# Substitutions in a helical minibinder against CbpM

A phenylalanine set between two aspartates is the most distinctive residue of this site on the chaperone modulator CbpM from Alcaligenaceae. Beyond it, a short loop leads into a helix rich in leucine and methionine.

Target sequence: MKSMTVYSAVSVDDHAPVSVHELARLCDQQLEWVITLVHEGVLNLDLQGEPDKWVFESHYVGRARQVSRLQRDFDVNLEAAALMTDLMEEIRALRAQLGR

Starting binder, 77 residues: SKIKRKIKKLKEFRKVLKVYIRWLEDMIENSEDELSEEEKITLKRILKKAKRVGKFIDRKLKKLKKALEEEEDEDDD

Folding the sequences together gives this model.
């Protein structure tokens, strides 16, 4: 149970929006990875224009970092890491709802 | 032994996931009278997703275990 929560998002109280370059750095990933993340719909964002103009709010930063960590730790593709992230978020919400 | 570490982490995650799957199944079978219709739908949806994640992990573990066997054979020269 605790091992699944270790992959939780970073604290949201530090939520200055970040650029694509800063997000790549925070995720320890290449710029191309972030562009793929957006184009594949992993963040559920529809961003327009050039990537250097994109801005990411803090909860998207947390989600991206979690996806990156799961890819790295488990050596799974982006789709699988995103699915695992969704599942962990949903289980956390369910446990809070049910008091467990 | 980079592959061994990945296998260990995946097995630990899979054990926790198995506990959650059992918990979800128990809730669906044994607490049905206590749950709203919305809660039942949510539990079943999450259970389906958890089982799908489990299948992905099982396939990955199989590939990693095979890769570990090949690595040990290649180290023999």

The binder presents two helices. Its K6, K9 and K60 meet target D73 and D75, its L10 and F13 lie against target F74, and side chains from both helices follow the target from L83 to L98. All structures and effects are computed rather than measured, with each effect drawn from a comparison of predicted interfaces. Each candidate is made from the best design so far, called the template.

## L17V/A67K

The L17V/A67K candidate is predicted to stabilize binding, and it becomes the template. Binder L17 only grazes target L87, and neither new residue holds a steady contact. Elsewhere, binder M27 and F56 gain packing against target L98 and M84, while binder Y20 loses its packing against target R95. The benefit may therefore be indirect.

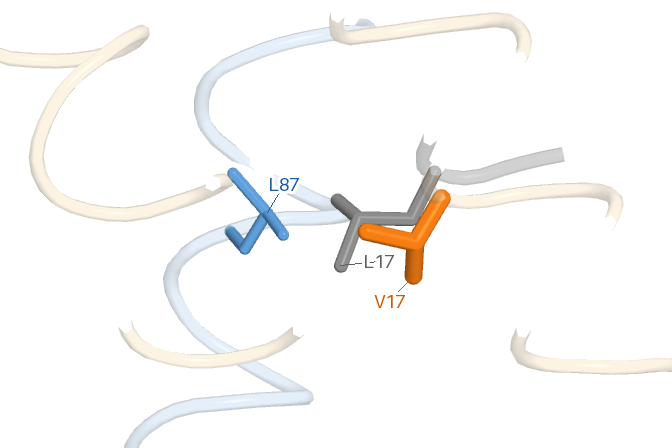
L17V near target L87, with the old side chain in gray, the new one in orange and the target in blue. Here and below, any dashes link polar atoms that lie close in one sampled model; the description keeps to bonds found in a majority of the models.

## K49L/K60Q

For K49L/K60Q, the computed effect on binding is strongly favorable, and both substitutions are carried forward. Binder L49 gives up a salt bridge to target E90 and rests against target D86 and L87. Binder Q60 loses the salt bridge to target D75 but keeps the hydrogen bond to its backbone, adding another to the backbone of target F74 and contact with V76. A neutral amide plausibly suits this stretch of backbone, although the two substitutions are not separated.

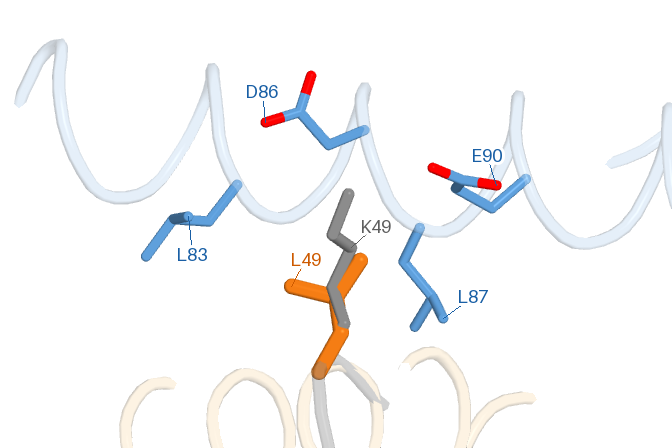
K49L beside target L83, D86, L87 and E90, with the old binder laid onto the new pose.

## K6E/K15R/L43A

Versus the template, K6E/K15R/L43A is predicted to bind about equally well, and it is not adopted. Binder E6 replaces a salt bridge to target D75 with a like-charge approach, A43 retains little contact with target L94, and binder position 15 has no steady partner. A new salt bridge from binder K67 to target D75 may offset the losses.

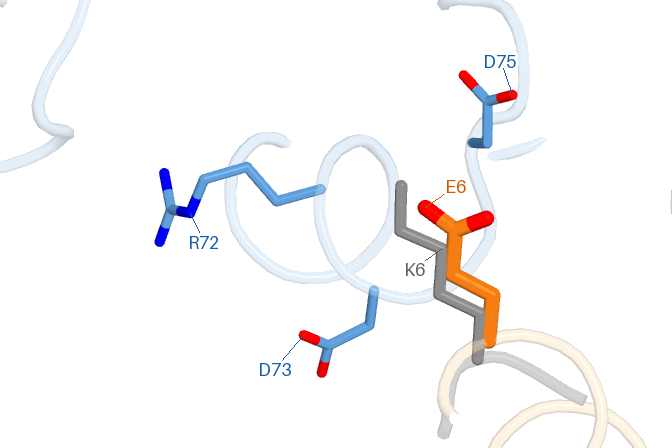
K6E beside target R72, D73 and D75.

## V17I/L49K

The V17I/L49K candidate is modelled as stabilizing the complex and becomes the template. Binder I17 only brushes target L87 and M88. The restored K49 lies along target L83 and L87 and regains its salt bridge with E90, a natural fit for a hydrocarbon stem with a charged tip. This suggests, without proving, that the earlier gain comes from K60Q.

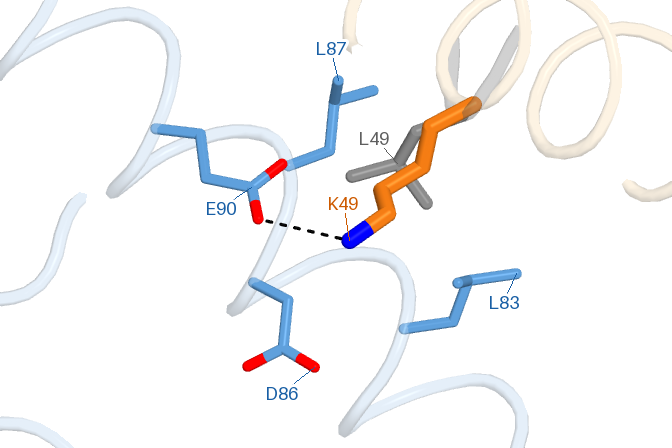
L49K beside target L83, D86, L87 and E90.

## K6Q/L43A/K63R

For K6Q/L43A/K63R, the predicted effect on binding is favorable, and all three substitutions enter the template. Binder Q6 exchanges the salt bridge to target D75 for a hydrogen bond to the backbone of target R72. Binder A43 again withdraws from target L94, binder E39 gains contact with target L98, and binder R63 has no steady partner. Since L43A also appears in a neutral candidate, the new backbone bond is the likeliest explanation.

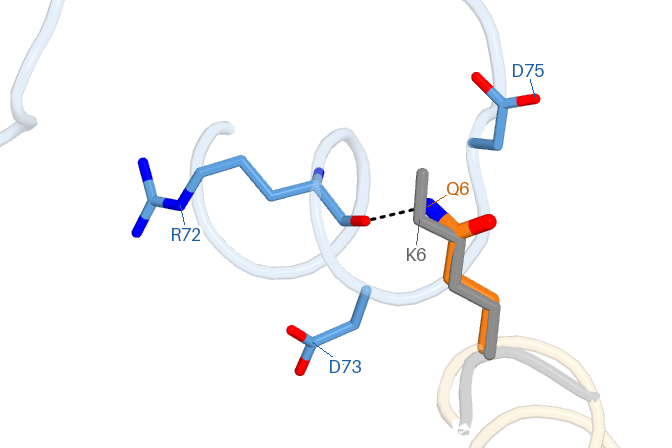
K6Q beside target R72, D73 and D75.

## Y20D/E29Y

Against the template, Y20D/E29Y is expected to be an equally good binder, so nothing is carried forward. Binder Y20 covers target M88 and I91 and hydrogen-bonds to R95. Aspartate loses target M88 but keeps I91 and forms a salt bridge with R95, which may compensate. Binder position 29 stays out of steady contact.

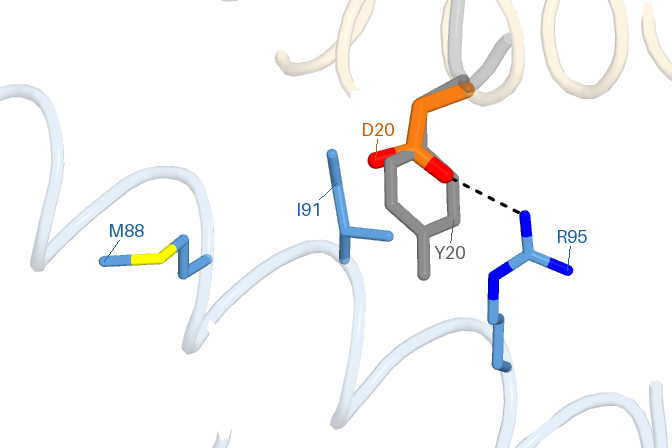
Y20D beside target M88, I91 and R95.

## L10Y/A43P

The L10Y/A43P candidate is predicted to be strongly destabilizing for binding and is set aside. Binder Y10 still lies against target F74 and adds a hydrogen bond to its backbone, but binder Q6 loses target R72 and D73, and binder Y20 loses target M88. The larger ring may displace its neighbours, or proline, which lacks a backbone amide hydrogen, may distort the second helix.

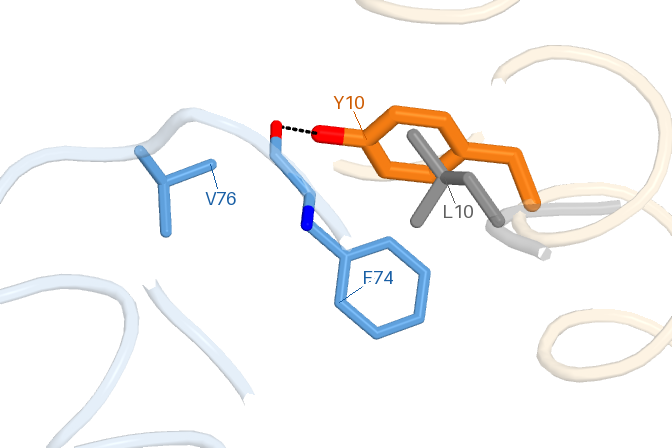
L10Y beside target F74 and V76.

## M27L/I57V

For M27L/I57V, the computed effect on binding is essentially null, and the template stands. Binder L27 meets target L98 as methionine does, and binder V57, like isoleucine, only skims target M84. Both exchanges preserve hydrophobic character, which probably explains the tolerance.

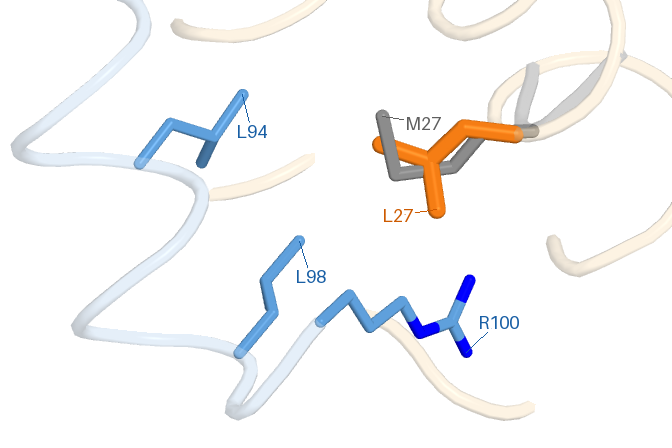
M27L beside target L94, L98 and R100.

## Y20L/L64R

Versus the template, Y20L/L64R is predicted to be a much weaker binder and is not kept. Binder L20 retains target I91 but loses M88 and the hydrogen bond to R95. Binder R64 trades packing against target D75 for a bond to the backbone of F74, while binder Q6 loses its contacts. The tolerance of aspartate at binder position 20 suggests that a polar partner for target R95 matters, though L64R may share the responsibility.

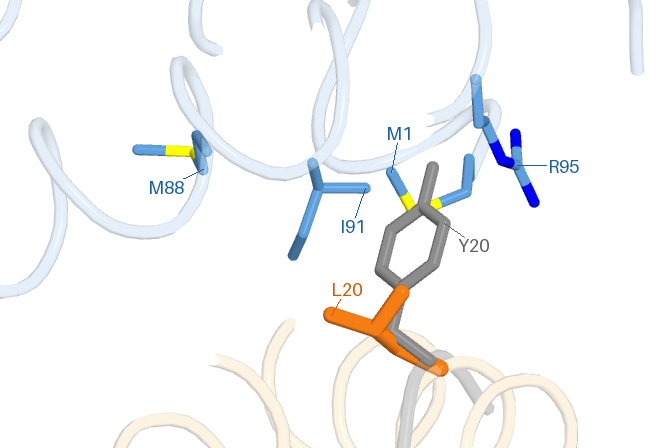
Y20L beside target M88, I91 and R95.

## V19A/M27L

The V19A/M27L candidate is modelled as neutral for binding, leaving the template unchanged. Binder position 19 makes no steady contact with either side chain, and leucine again takes over methionine's contact with target L98.

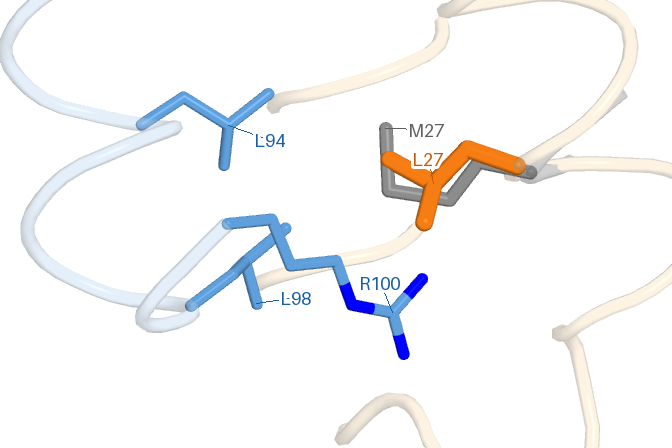
M27L with target L94, L98 and R100.

## Q60M/K67V

For Q60M/K67V, the predicted effect on binding is strongly unfavorable, and the pair is discarded. Binder M60 keeps contact with target V76 but cannot reproduce the amide's hydrogen bonds to the backbone of target F74 and D75. Binder V67 drops the salt bridge to target D75, and binder Q6 also disengages. The combined loss of polar contacts around the loop probably accounts for the result.

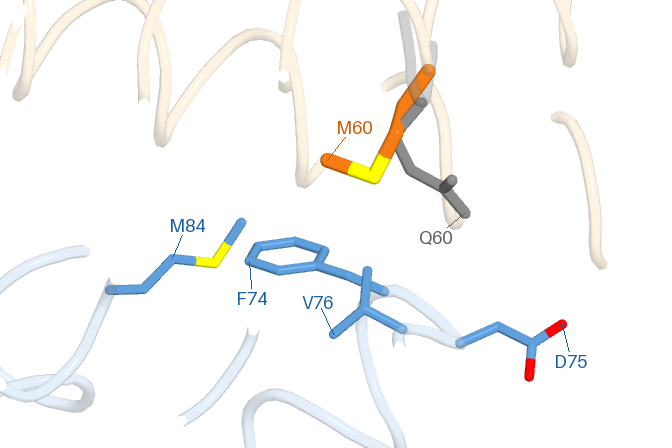
Q60M beside target F74, D75, V76 and M84.

## L35F/A43M

Compared with the template, L35F/A43M is expected to bind about as well and is not adopted. F35, in the binder's loop, reaches target L98 and R100, and binder M43 covers target L94 and L98, where both predecessors make only glancing contact. Binder E39 loses target L98. Extra hydrophobic bulk at this end appears to bring no net gain.

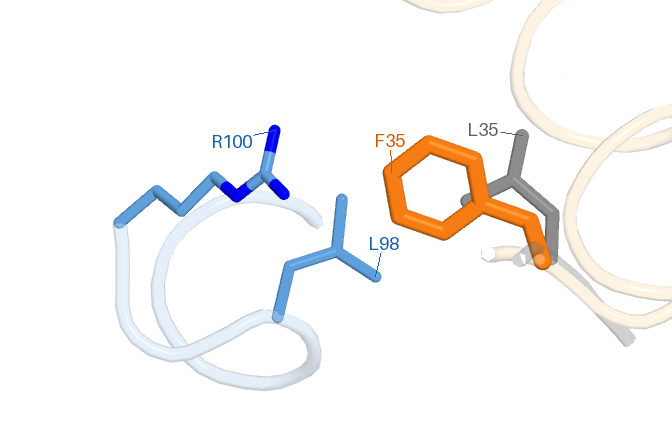
L35F beside target L98 and R100.

## F13M/F56W

The F13M/F56W candidate is computed to destabilize binding greatly, so the template remains. Binder F13 spans target Y7, F74, M84 and M88, whereas methionine keeps only F74 and M88. Binder W56 retains target V76, A80 and M84, but binder Q6 and Y20 lose contacts. A poorly filled hydrophobic patch, crowding by tryptophan, or both could be responsible.

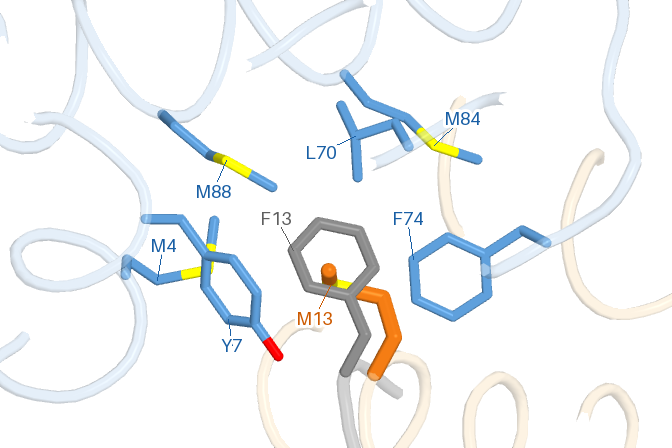
F13M among target Y7, F74, M84 and M88.

## K9R/L35I

For K9R/L35I, the modelled effect on binding is negligible, and neither substitution is kept. Binder R9 preserves lysine's salt bridge with target D73 and its packing against D73 and F74, so either long cation seems to serve. Binder I35, like leucine, scarcely reaches target L98.

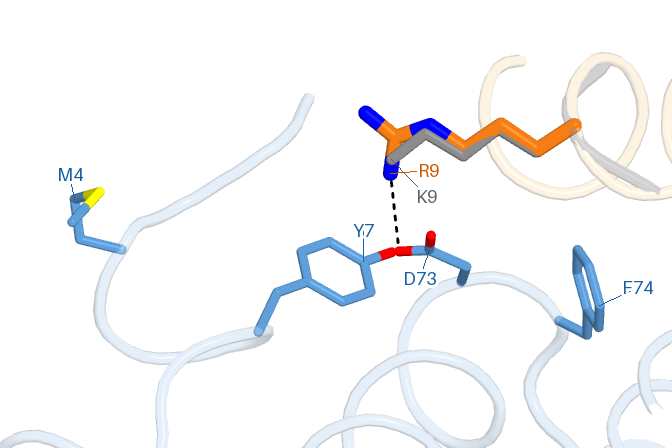
K9R beside target M4, Y7, D73 and F74.

## Q6D/R52I

Versus the template, Q6D/R52I is predicted to be the weaker binder and is set aside. Binder D6 loses the bond to the backbone of target R72 and the contact with D73, and it brings a negative charge close to target D75. Binder position 52 remains at the fringe of target L83, making Q6D the likelier cause. The earlier glutamate, in a neutral candidate, is judged against a template that has no such backbone bond to lose.

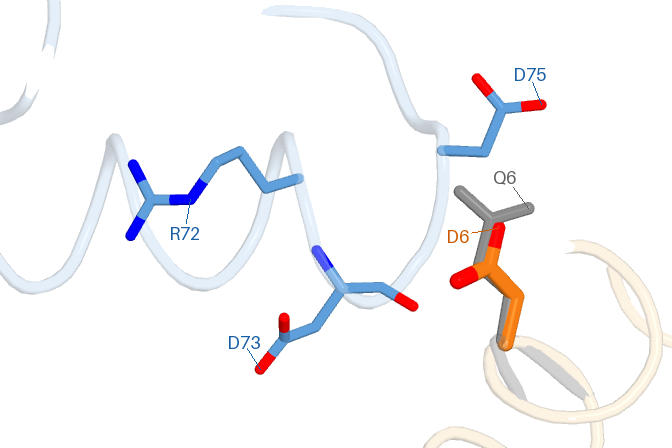
Q6D beside target R72, D73 and D75.

## Q6R/F13V/I46M

For Q6R/F13V/I46M, the predicted effect on binding is severely unfavorable, and the template is retained. The binder cannot be placed reliably, so its new contacts are unknown. The substitutions put at risk the bond to target R72, the aromatic packing around target F74, and the contact with target E90 and L94. Their shares cannot be separated.

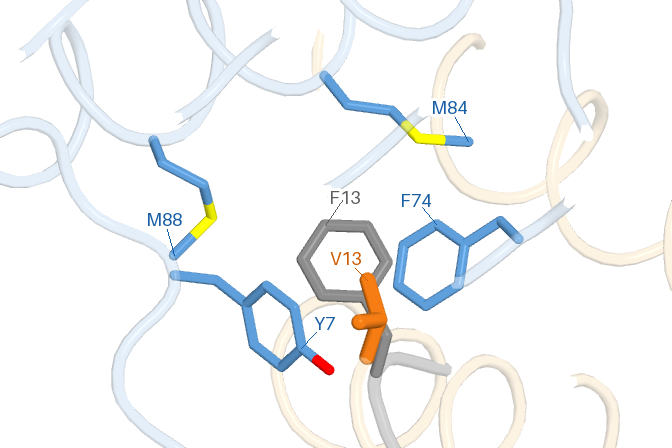
F13V among target Y7, F74, M84 and M88, with the variant laid onto the earlier design's pose.

## M27F/V53D

Against the template, M27F/V53D is expected to be a far weaker binder and is not carried forward. Its position on the target is again too uncertain to interpret. In the template, binder V53 rests on target L83 and L87, where burying a carboxylate would probably be costly. A rigid ring replacing binder M27 beside target L98 may also contribute.

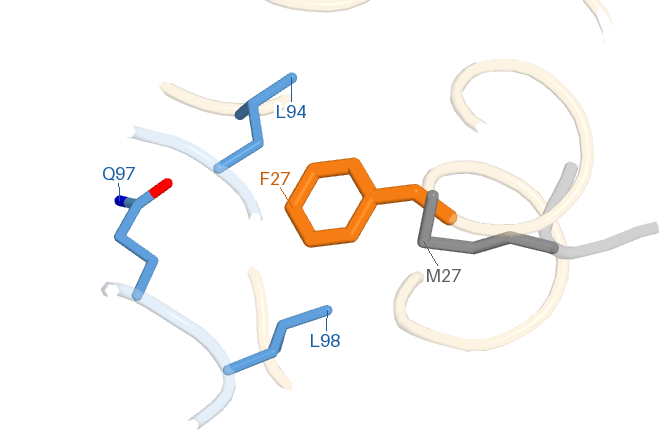
M27F with target L94, Q97 and L98.

## K6Q/L17I/L43A/K60Q/K63R/A67K

The best design overall is the template established by K6Q/L43A/K63R. It differs from the start by K6Q/L17I/L43A/K60Q/K63R/A67K and is predicted to bind far better, with a confidently modelled interface.

Final binder: SKIKRQIKKLKEFRKVIKVYIRWLEDMIENSEDELSEEEKITAKRILKKAKRVGKFIDRQLKRLKKKLEEEEDEDDD

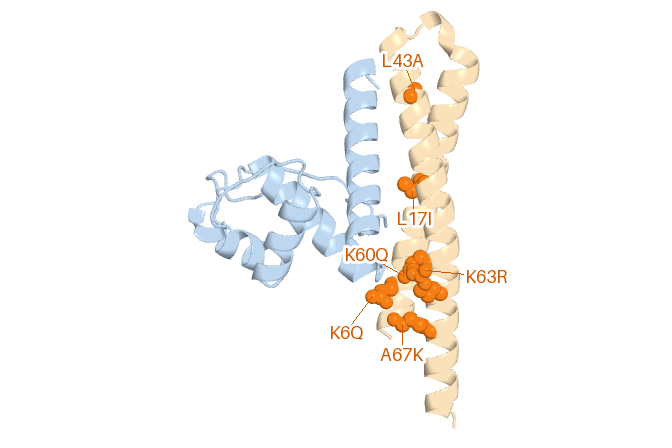
The whole final complex, with the target in pale blue, the binder in pale orange and side chains that differ from the start as orange spheres.

The predictions favor a hydrophobic centre, with binder F13 against target Y7, F74, M84 and M88, binder L10 against target F74, binder F56 against target V76, A80 and M84, and binder A50 and V53 against target L87. Around the target's acidic segment, they favor glutamines at binder positions 6 and 60 that bond to the backbone, with cations at positions 9 and 67 pairing with the aspartates. Along the target helix, they favor binder K49 opposite target E90 and, at binder position 20, a polar partner for target R95. Binder positions 27, 35 and 43 accept more than one nonpolar side chain.

Because every candidate combines substitutions, the liabilities remain inferences. The predictions argue against shrinking binder F13, enlarging L10 or F56, replacing either glutamine, making position 20 purely aliphatic, placing an acid at position 53, and introducing proline into the second helix.